Side-chain substitutions in a minibinder against an LEA-2 domain protein

The target is a late embryogenesis abundant protein LEA-2 subgroup domain-containing protein from Rhodanobacteraceae.

Target sequence: MSIRNSIVAFAAMLALAGCGSGPVKRINPPTASIQQLVVEDDGTWRVTMRIQNFSTVPMVFGRLDATVSIDGTEVGKLAMPLGIDIVGNSAEVAETTLRVSAKLPAAGFAYQLTGDIDVSDPKKTYPFDRASRLSPVPGLKNTWR

Starting binder sequence: SEELRRFLEKHGLTDEILEDGARYLIEKYRKNEEVKYSEEQVRELTKQKLVRIVKIDIWPPAPNEELFSDEEIKEYVDEILDKVFELIKREE

This is the structural model for those sequences.
């Protein structure tokens, strides 16, 4: 009973703030991850970054800055202007390159990104820390996803 | 398709979220000060963006492991857009 009444009051307040129907408006910190990494023949890393908007509202992303670590060792830094709209609960990809002297394991590896995501609308800079793994893609040379 | 819808919903990309995203994009294209798009162009640009959003959400682990065809994705997005344009028309 009290929970139901609270939910109705909250929904009514959000409806008064918004025009018409739509999802409940919620702002959540975005994150980023590596969607794909390709090592070019000259040793340059071509990195496809996935930027995720976990909010239910559109966000305009200005830039991504992150330190990249592979299996616990810092190997480089990303500094990526973005300038992209990402609608609620969706993602976009952006590509960048890195000059890195480290060699990647042929199998899979762990990585960590630590840095900041700058959102220009609604304006805020979000710290983020993302750890995950990449695995070799069968049939593709020097490619991990 | 209902399979695609259920897959997207597991990631939080519900019909309601896509509908709200579509409304945002339609308004953005309609209010562009540098280019005046026709309504047909507004729909097509919005469709292209929504198709891209869906494709990124379902990004396969390998090139030959696509879960859903382009046609399935386009049909689903057209369904979303048909609903959104009808709702906008009723509100105007």
């Amino acid at each position: 009973m009290s929970i139901r009444n609270s939910i109705v009051a909250f929904a009514a307040m959000l409806a008064l703030a918004g025009c018409g129907s739509g999802p409940v408006k919620r702002i959540n910190p975005p994150t980023a991850s590596i969607q794909q990494l390709v090592v070019e023949d000259d040793g340059t890393w071509r990195v496809t970054m996935r930027i995720q908007n976990f909010s239910t509202v559109p966000m305009v992303f200005g830039r991504l800055d992150a330190t990249v670590s592979i299996d616990g060792t810092e190997v480089g830094k990303l500094a990526m202007p973005l300038g992209i709209d990402i609608v609620g609960n969706s993602a976009e990809v952006a590509e960048t390159t890195l000059r890195v002297s480290a060699k990647l394991p042929a199998a899979g590896f762990a990585y960590q990104l630590t840095g900041d995501i700058d959102v220009s609308d609604p304006k805020k800079t979000y710290p983020f820390d993302r750890a995950s793994r990449l695995s070799p893609v069968p049939g593709l040379k020097n490619t991990w996803r | 398709s209902e399979e695609l819808r259920r897959f997207l919903e597991k990631h939080g990309l519900t019909d309601e979220i896509l509908e709200d995203g579509a409304r945002y994009l339609i308004e953005k294209y309609r209010k562009n000060e540098e280019v005046k798009y026709s309504e047909e162009q507004v729909r097509e640009l919005t469709k292209q963006k929504l198709v891209r959003i869906v494709k990124i959400d379902i990004w396969p682990p390998a090139p030959n492991e696509e879960l859903f065809s382009d046609e399935e994705i386009k049909e689903y997005v057209d369904e979303i857009l048909d609903k959104v344009f009808e709702l906008i028309k009723r509100e105007e």

All structures and outcomes here are computed predictions, with no binding measurements behind them.

1. The first step changes the binder's glycine 21 to aspartate and leucine 25 to lysine, both in helix 2, and loop alanine 62 to leucine. The variant is predicted to be very harmful, so the start remains the working design. Leu25 rests against the target's Val87, which Gly21 grazes. The variant cannot be placed reliably, perhaps because two charges now flank that nonpolar side chain.

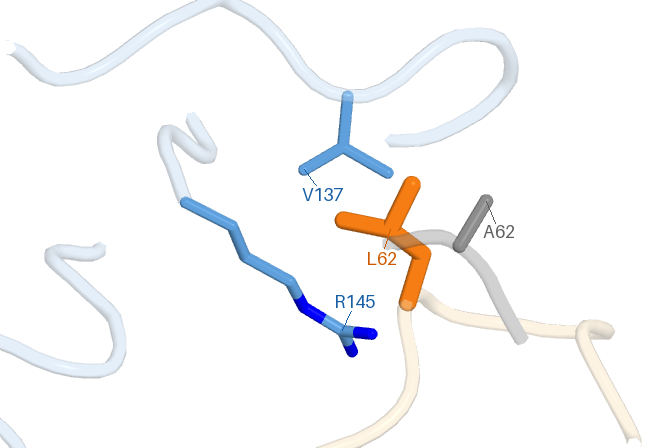
Alanine 62 to leucine, overlaid on the earlier pose, with the old side chain gray, the new one orange and target Val137 and Arg145 blue. Throughout, dashed lines are the polar contacts of just the one model drawn; the description keeps to bonds found in a majority of the models.

2. Tyrosine 24 to methionine in helix 2, with isoleucine 53 to leucine in helix 3, underperforms badly in silico. Tyr24 lies against target Pro58 and Asp85 and hydrogen-bonds to the latter, while Ile53 touches Val87 and Ser90. No dependable pose emerges. Methionine lacks both ring and hydroxyl, though either substitution could be responsible.

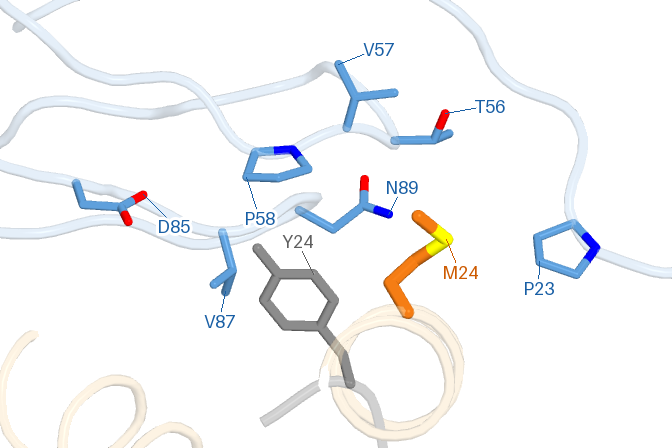
Tyrosine 24 to methionine, near target Pro58, Asp85 and Val87.

3. Loop tyrosine 37 to leucine and isoleucine 56 to asparagine, in helix 3, come out far behind in the prediction. Position 37 makes no lasting target contact either way. Asn56 keeps a backbone hydrogen bond to target Arg50 but trades packing against Ala91, Glu92 and Val93 for hydrogen bonds to the first two. Those bonds may be poor compensation for lost nonpolar contact.

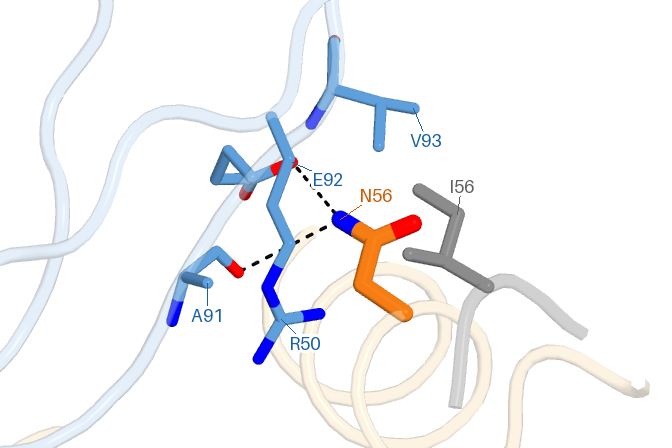
Isoleucine 56 to asparagine, with target Arg50, Ala91, Glu92 and Val93.

4. Two loop substitutions, leucine 13 to tyrosine and proline 61 to glutamate, are computed to be strongly unfavorable. Tyr13 extends leucine's contact with target Ser90 to Gln52 and Ala91 and adds hydrogen bonds, while position 61 still only skims Arg145. The binder also shifts, gaining some contacts while its Gly12 loses a hydrogen bond to target Asn89 and its Ile17 leaves Pro23 and Gly88. New contacts alone do not ensure a better prediction.

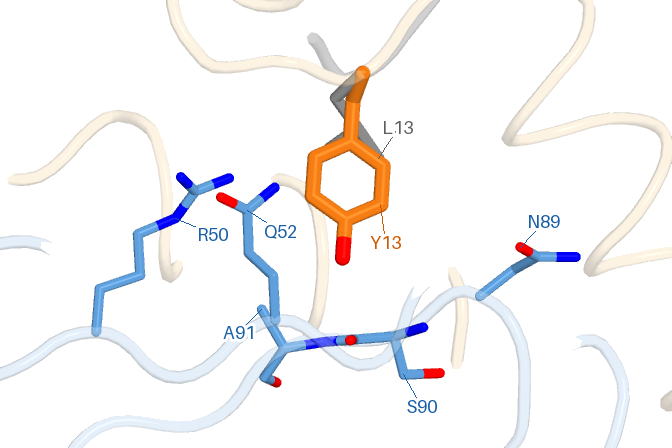
Leucine 13 to tyrosine, the old binder overlaid on the new pose, with target Gln52, Ser90 and Ala91.

5. Glycine 21 to alanine, leucine 25 to tyrosine and isoleucine 56 to leucine together make the design less likely to bind, by the model. Ala21, Tyr25 and the unchanged Tyr24 all meet target Val87. However, Leu56 loses Ala91, and the binder's Gly12 and Ile17 give up the same contacts as in step 4. No single cause stands out.

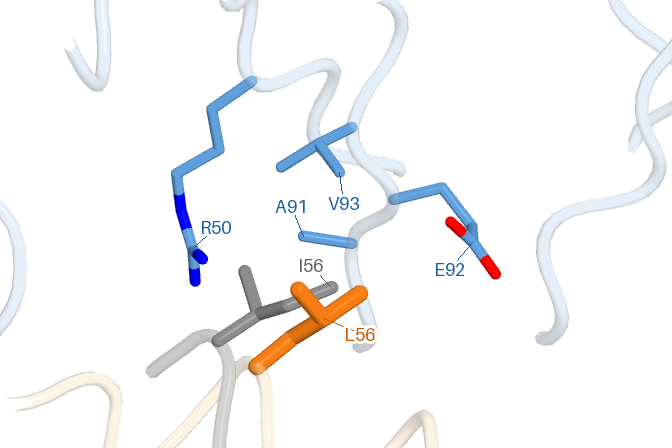
Isoleucine 56 to leucine, beside target Arg50, Ala91, Glu92 and Val93.

6. Lysine 28 to arginine in helix 2, paired with alanine 62 to serine, is predicted to be harmful. Arginine preserves the salt bridge to target Asp85 but not lysine's packing against it, and position 62 remains peripheral. Matching the charge may not be enough when the shape changes.

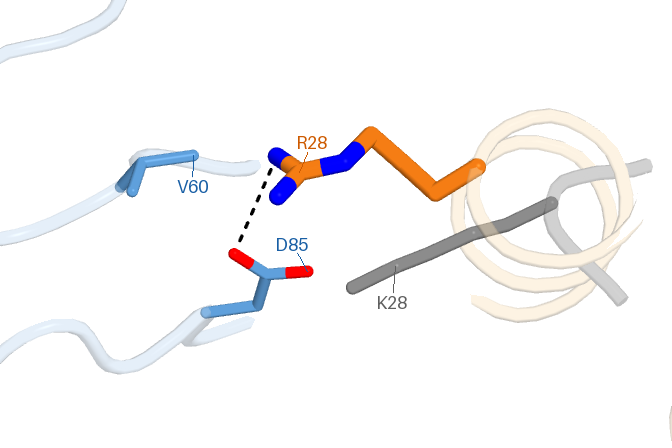
Lysine 28 to arginine, with target Val60 and Asp85.

7. Isoleucine 17 to histidine in helix 2, isoleucine 53 to phenylalanine and loop proline 63 to tryptophan fall far behind in the prediction. The original residues touch the target at Pro23, Thr56, Gly88 and Asn89 (Ile17), Val87 and Ser90 (Ile53), and Val137 (Pro63). The variant's placement is uncertain, and three aromatic rings may be too bulky for these sites.

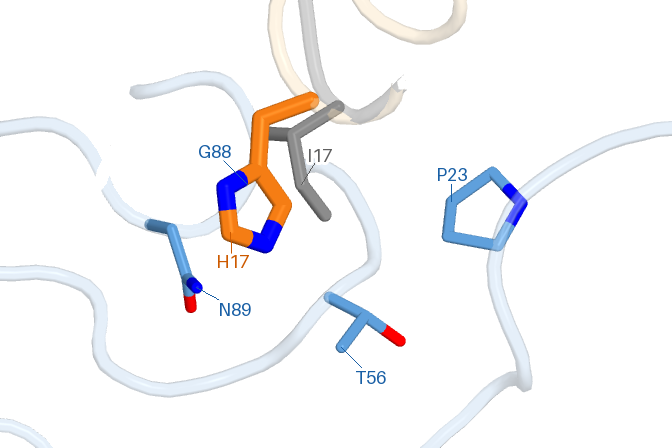
Isoleucine 17 to histidine, overlaid on the earlier pose near target Pro23, Thr56, Gly88 and Asn89.

8. Aspartate 20 to asparagine in helix 2, with aspartate 57 to tyrosine in helix 3, outperforms the start in silico and becomes the working design. Asp57 hardly reaches target Arg50, whereas Tyr57 lies against Ser90 and Ala91 and hydrogen-bonds to Gln52. The binder's Trp59 also gains target Arg145. These additions plausibly outweigh position 20 leaving Pro23 and the same Gly12 and Ile17 losses seen earlier.

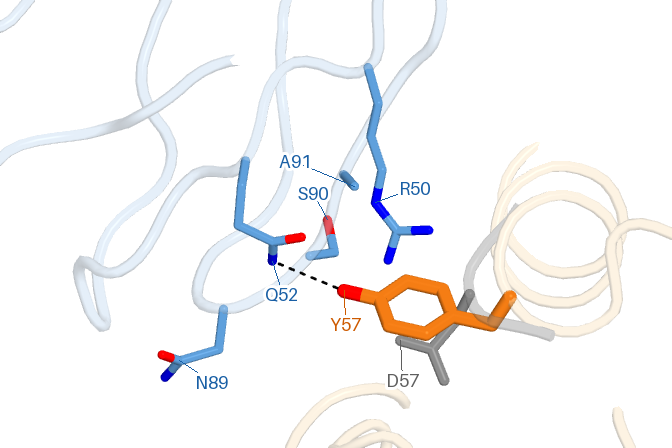
Aspartate 57 to tyrosine, with target Arg50, Gln52, Ser90 and Ala91.

9. Lysine 28 to histidine and tryptophan 59 to tyrosine, in helix 3, are computed to be highly unfavorable. Lys28 pairs with target Asp85, and Trp59 leans on Gln35 and Arg145. The variant has no convincing pose. Histidine is shorter than lysine and mostly neutral, and tyrosine offers less ring surface than tryptophan, so both contacts could suffer.

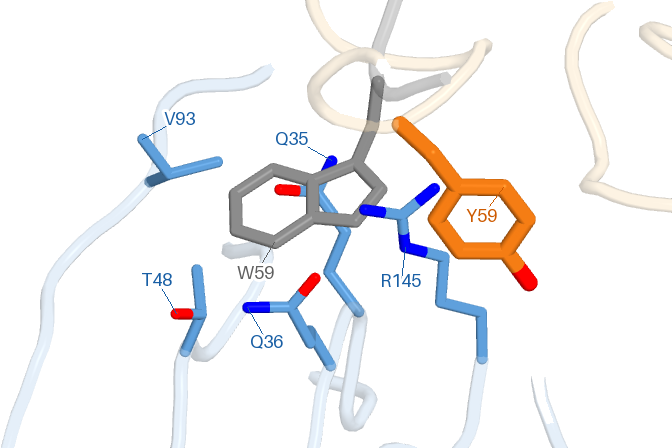
Tryptophan 59 to tyrosine, near target Gln35, Val93 and Arg145.

10. Isoleucine 56 to leucine, now with alanine 62 to asparagine, underperforms in silico. Leu56 retains target Ala91, Glu92 and Val93, and Asn62 stays marginal, but the binder's Ile53 loses target Ser90. Both leucine variants at 56 trail, hinting that isoleucine's branching fits better, although neither tests this alone.

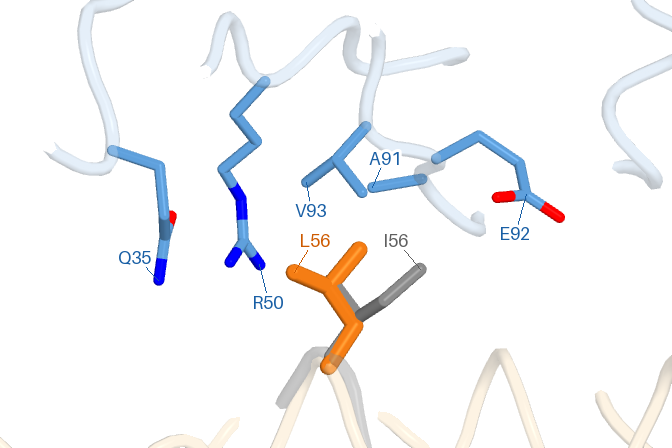
Isoleucine 56 to leucine, facing target Ala91, Glu92 and Val93.

11. Leucine 13 to phenylalanine, isoleucine 56 to lysine and proline 63 to tyrosine leave the design much less likely to bind, by the model. In the working design, Leu13 brushes target Asn89, Ile56 covers Ala91 through Val93, and Pro63 touches Leu140. The variant cannot be positioned with confidence. Lysine might seem a partner for target Glu92, but it brings a charge to a site that appears to prefer nonpolar packing.

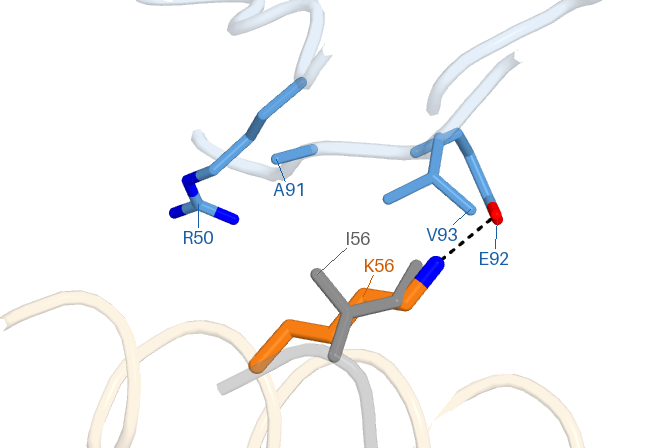
Isoleucine 56 to lysine, with target Arg50, Ala91, Glu92 and Val93.

12. Isoleucine 56 to lysine, combined with alanine 62 to leucine and proline 63 to isoleucine, is predicted to be very harmful. The same packing at 56 and 63 is at stake, and again no reliable pose appears. Lys56 is a natural suspect, but both variants also remove Pro63, whose ring may hold its loop in shape.

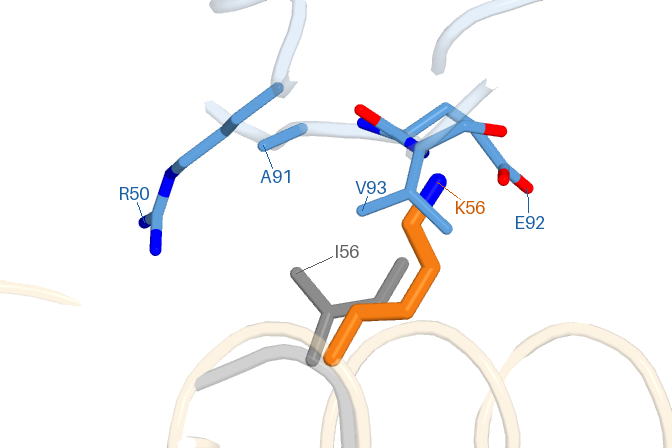
Isoleucine 56 to lysine, overlaid on the earlier pose beside target Ala91, Glu92 and Val93.

13. Isoleucine 17 to glutamate, arginine 52 to lysine in helix 3, and tryptophan 59 to tyrosine come out far behind in the prediction. Ile17 touches target Asn89, Arg52 both lies against Glu92 and forms a salt bridge with it, and Trp59 meets Gln35 and Arg145. The variant's pose is unresolved. Lysine keeps the charge but lacks arginine's flat, multiply bonding tip, while the other substitutions reduce nonpolar surface.

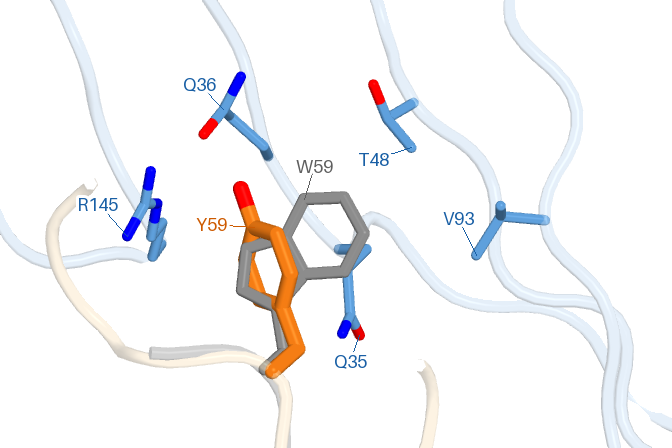
Tryptophan 59 to tyrosine, overlaid on the earlier pose near target Gln35 and Arg145.

14. Lysine 49 to histidine in helix 3, tyrosine 57 to tryptophan and proline 61 to tryptophan underperform by a wide margin in silico. Lys49 hydrogen-bonds to the backbone of target Asp85 and pairs with Glu92, but His49 manages only a hydrogen bond to Glu92. Trp57 keeps Ser90 and Ala91 without the bond to Gln52, and Trp61 finds no stable contact. The lost charge pairing may be especially costly.

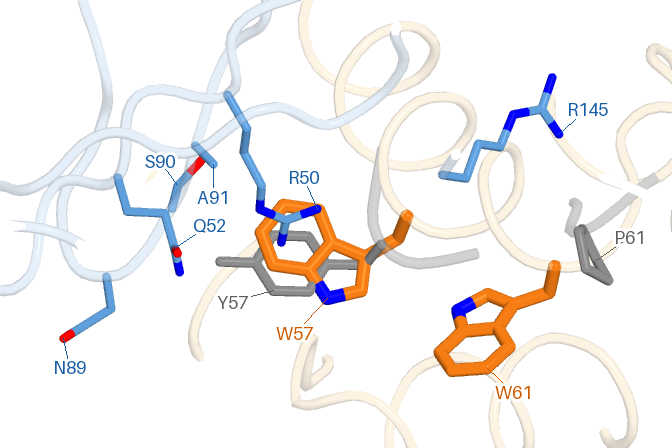
Tyrosine 57 and proline 61 to tryptophan, with target Gln52, Ser90, Ala91 and Arg145.

15. Loop glycine 12 to asparagine and proline 60 to serine, in helix 3, are predicted to be harmless but no improvement, so the working design stays. Position 12 still just grazes target Asn89, and Ser60 lacks proline's backbone hydrogen bond to Arg145. The binder's Trp59 gains target Thr48 while its Pro63 loses Leu140, and these changes may roughly cancel.

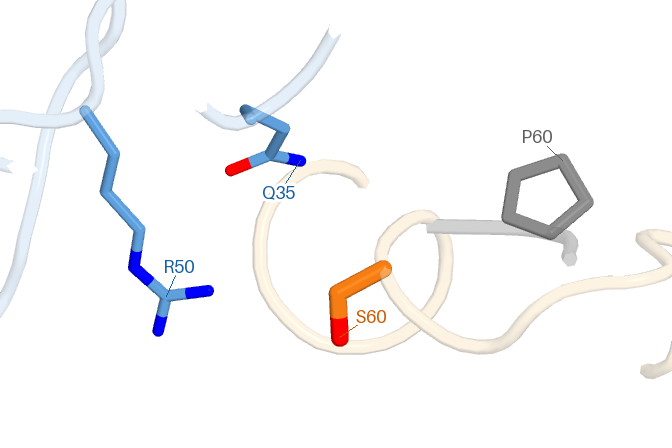
Proline 60 to serine, the old binder overlaid on the new pose, with target Gln35 and Arg50.

16. Leucine 25 to tyrosine, lysine 49 to arginine and tyrosine 57 to glutamate come out ahead in the prediction and are carried forward. Tyr25 maintains contact with target Val87, and Arg49 forms salt bridges with both Asp85 and Glu92. Glu57 exchanges tyrosine's contacts for a salt bridge to Arg50, which the original, shorter aspartate scarcely reached. The binder's Trp59 gains target Val93 as its Ile53 loses Ser90. Better charge pairing is a plausible explanation, though the three substitutions share the credit.

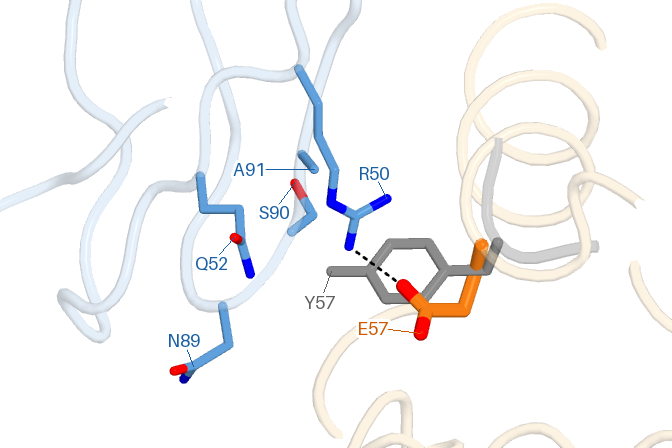
Tyrosine 57 to glutamate, with target Arg50, Gln52, Ser90 and Ala91.

17. Tyrosine 24 to alanine and tyrosine 25 to lysine are computed to be strongly unfavorable. Both rings contact target Val87, and Tyr24 also meets Pro58 and hydrogen-bonds to Asp85. No trustworthy pose remains. As in steps 1 and 2, stripping nonpolar cover from this patch may be the problem.

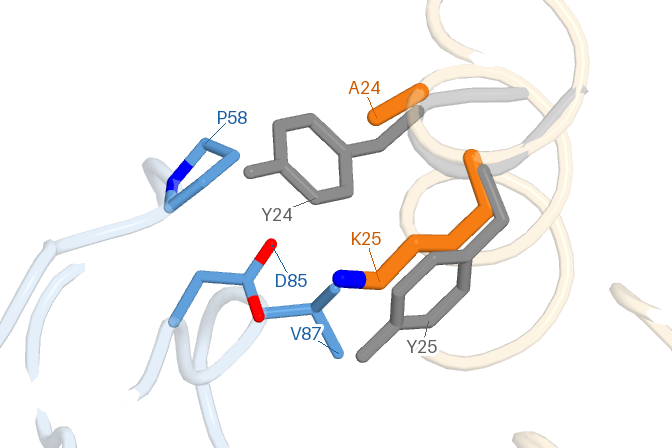
Tyrosine 24 to alanine and tyrosine 25 to lysine, overlaid on the earlier pose by target Pro58, Asp85 and Val87.

18. Proline 60 to tyrosine, with lysine 89 to glutamate in helix 4, is predicted to be helpful and gives the new working design. Tyr60 gives up the backbone bond to target Arg145 but lies against Arg50 and hydrogen-bonds to Arg130, reaching farther than serine could. The binder's Arg52 gains a bond to the backbone of target Val93, Trp59 trades Val93 for Gln36 and Thr48, and Pro63 leaves Leu140. Position 89 stays off the interface, so Tyr60 is the likelier contributor, though an effect of charge is possible.

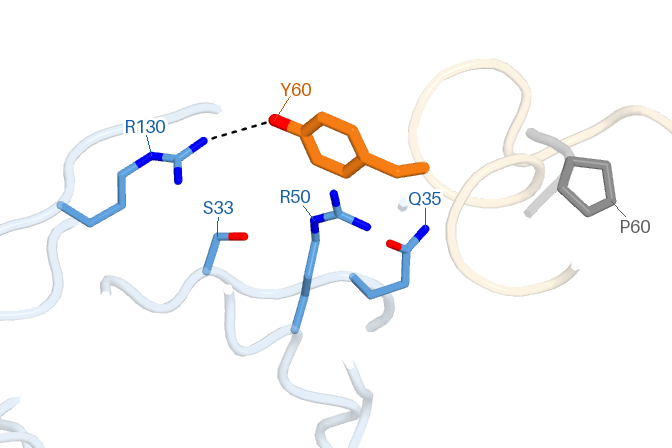
Proline 60 to tyrosine, with target Ser33, Gln35, Arg50 and Arg130.

19. Lysine 28 to glutamine and arginine 49 to glutamine make binding far less likely, by the model. The original residues form salt bridges with target Asp85 and Glu92, respectively, and the variant cannot be placed reliably. Glutamine can hydrogen-bond but is uncharged, suggesting that at least one of these positive charges matters.

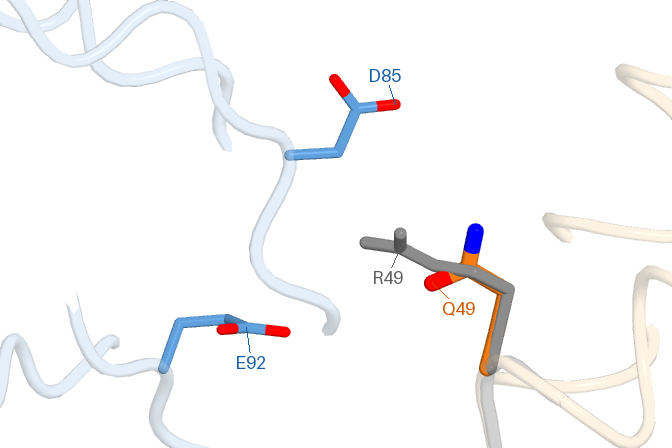
Arginine 49 to glutamine, overlaid on the earlier pose with target Asp85 and Glu92.

The best design overall comes from step 18. It carries Asn20, Tyr25, Arg49, Glu57, Tyr60 and Glu89, far outperforms the start in silico, and has a confidently modelled interface.

Final binder sequence: SEELRRFLEKHGLTDEILENGARYYIEKYRKNEEVKYSEEQVRELTKQRLVRIVKIEIWYPAPNEELFSDEEIKEYVDEILDKVFELIEREE

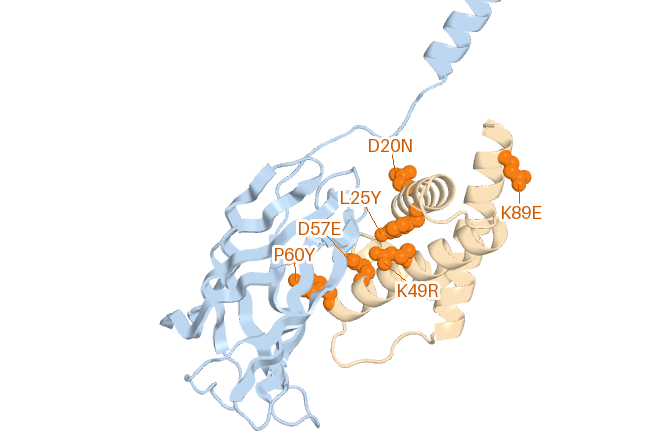
The final complex, with the target pale blue, the binder pale orange and side chains that differ from the start as orange spheres.

Against this target, the predictions favor nonpolar packing on exposed strands, supported by long, complementary charged side chains. In helix 2, the binder's Tyr24 and Tyr25 cover the target patch around Pro58 and Val87, while Lys28 pairs with Asp85 and Ile17 touches Asn89. In helix 3, Arg49 and Arg52 engage target Glu92, and Ile56 spans Ala91 through Val93. Glu57 and Tyr60 supply an acid and a ring for target Arg50, with the tyrosine also bonding to Arg130. Trp59 spreads over target Gln35, Gln36 and Thr48, and the loop's Pro63 and Asn64 meet Arg145 and Val137.

The predictions argue against removing the binder's positive charges at 28 and 49, placing lysine at 25, shrinking the rings at 24 or 59, or putting polar side chains at 56. Even conservative replacements of Lys28, Ile53 and Ile56 appear only in variants that trail. Because every step combines substitutions, these preferences remain inferences about individual positions.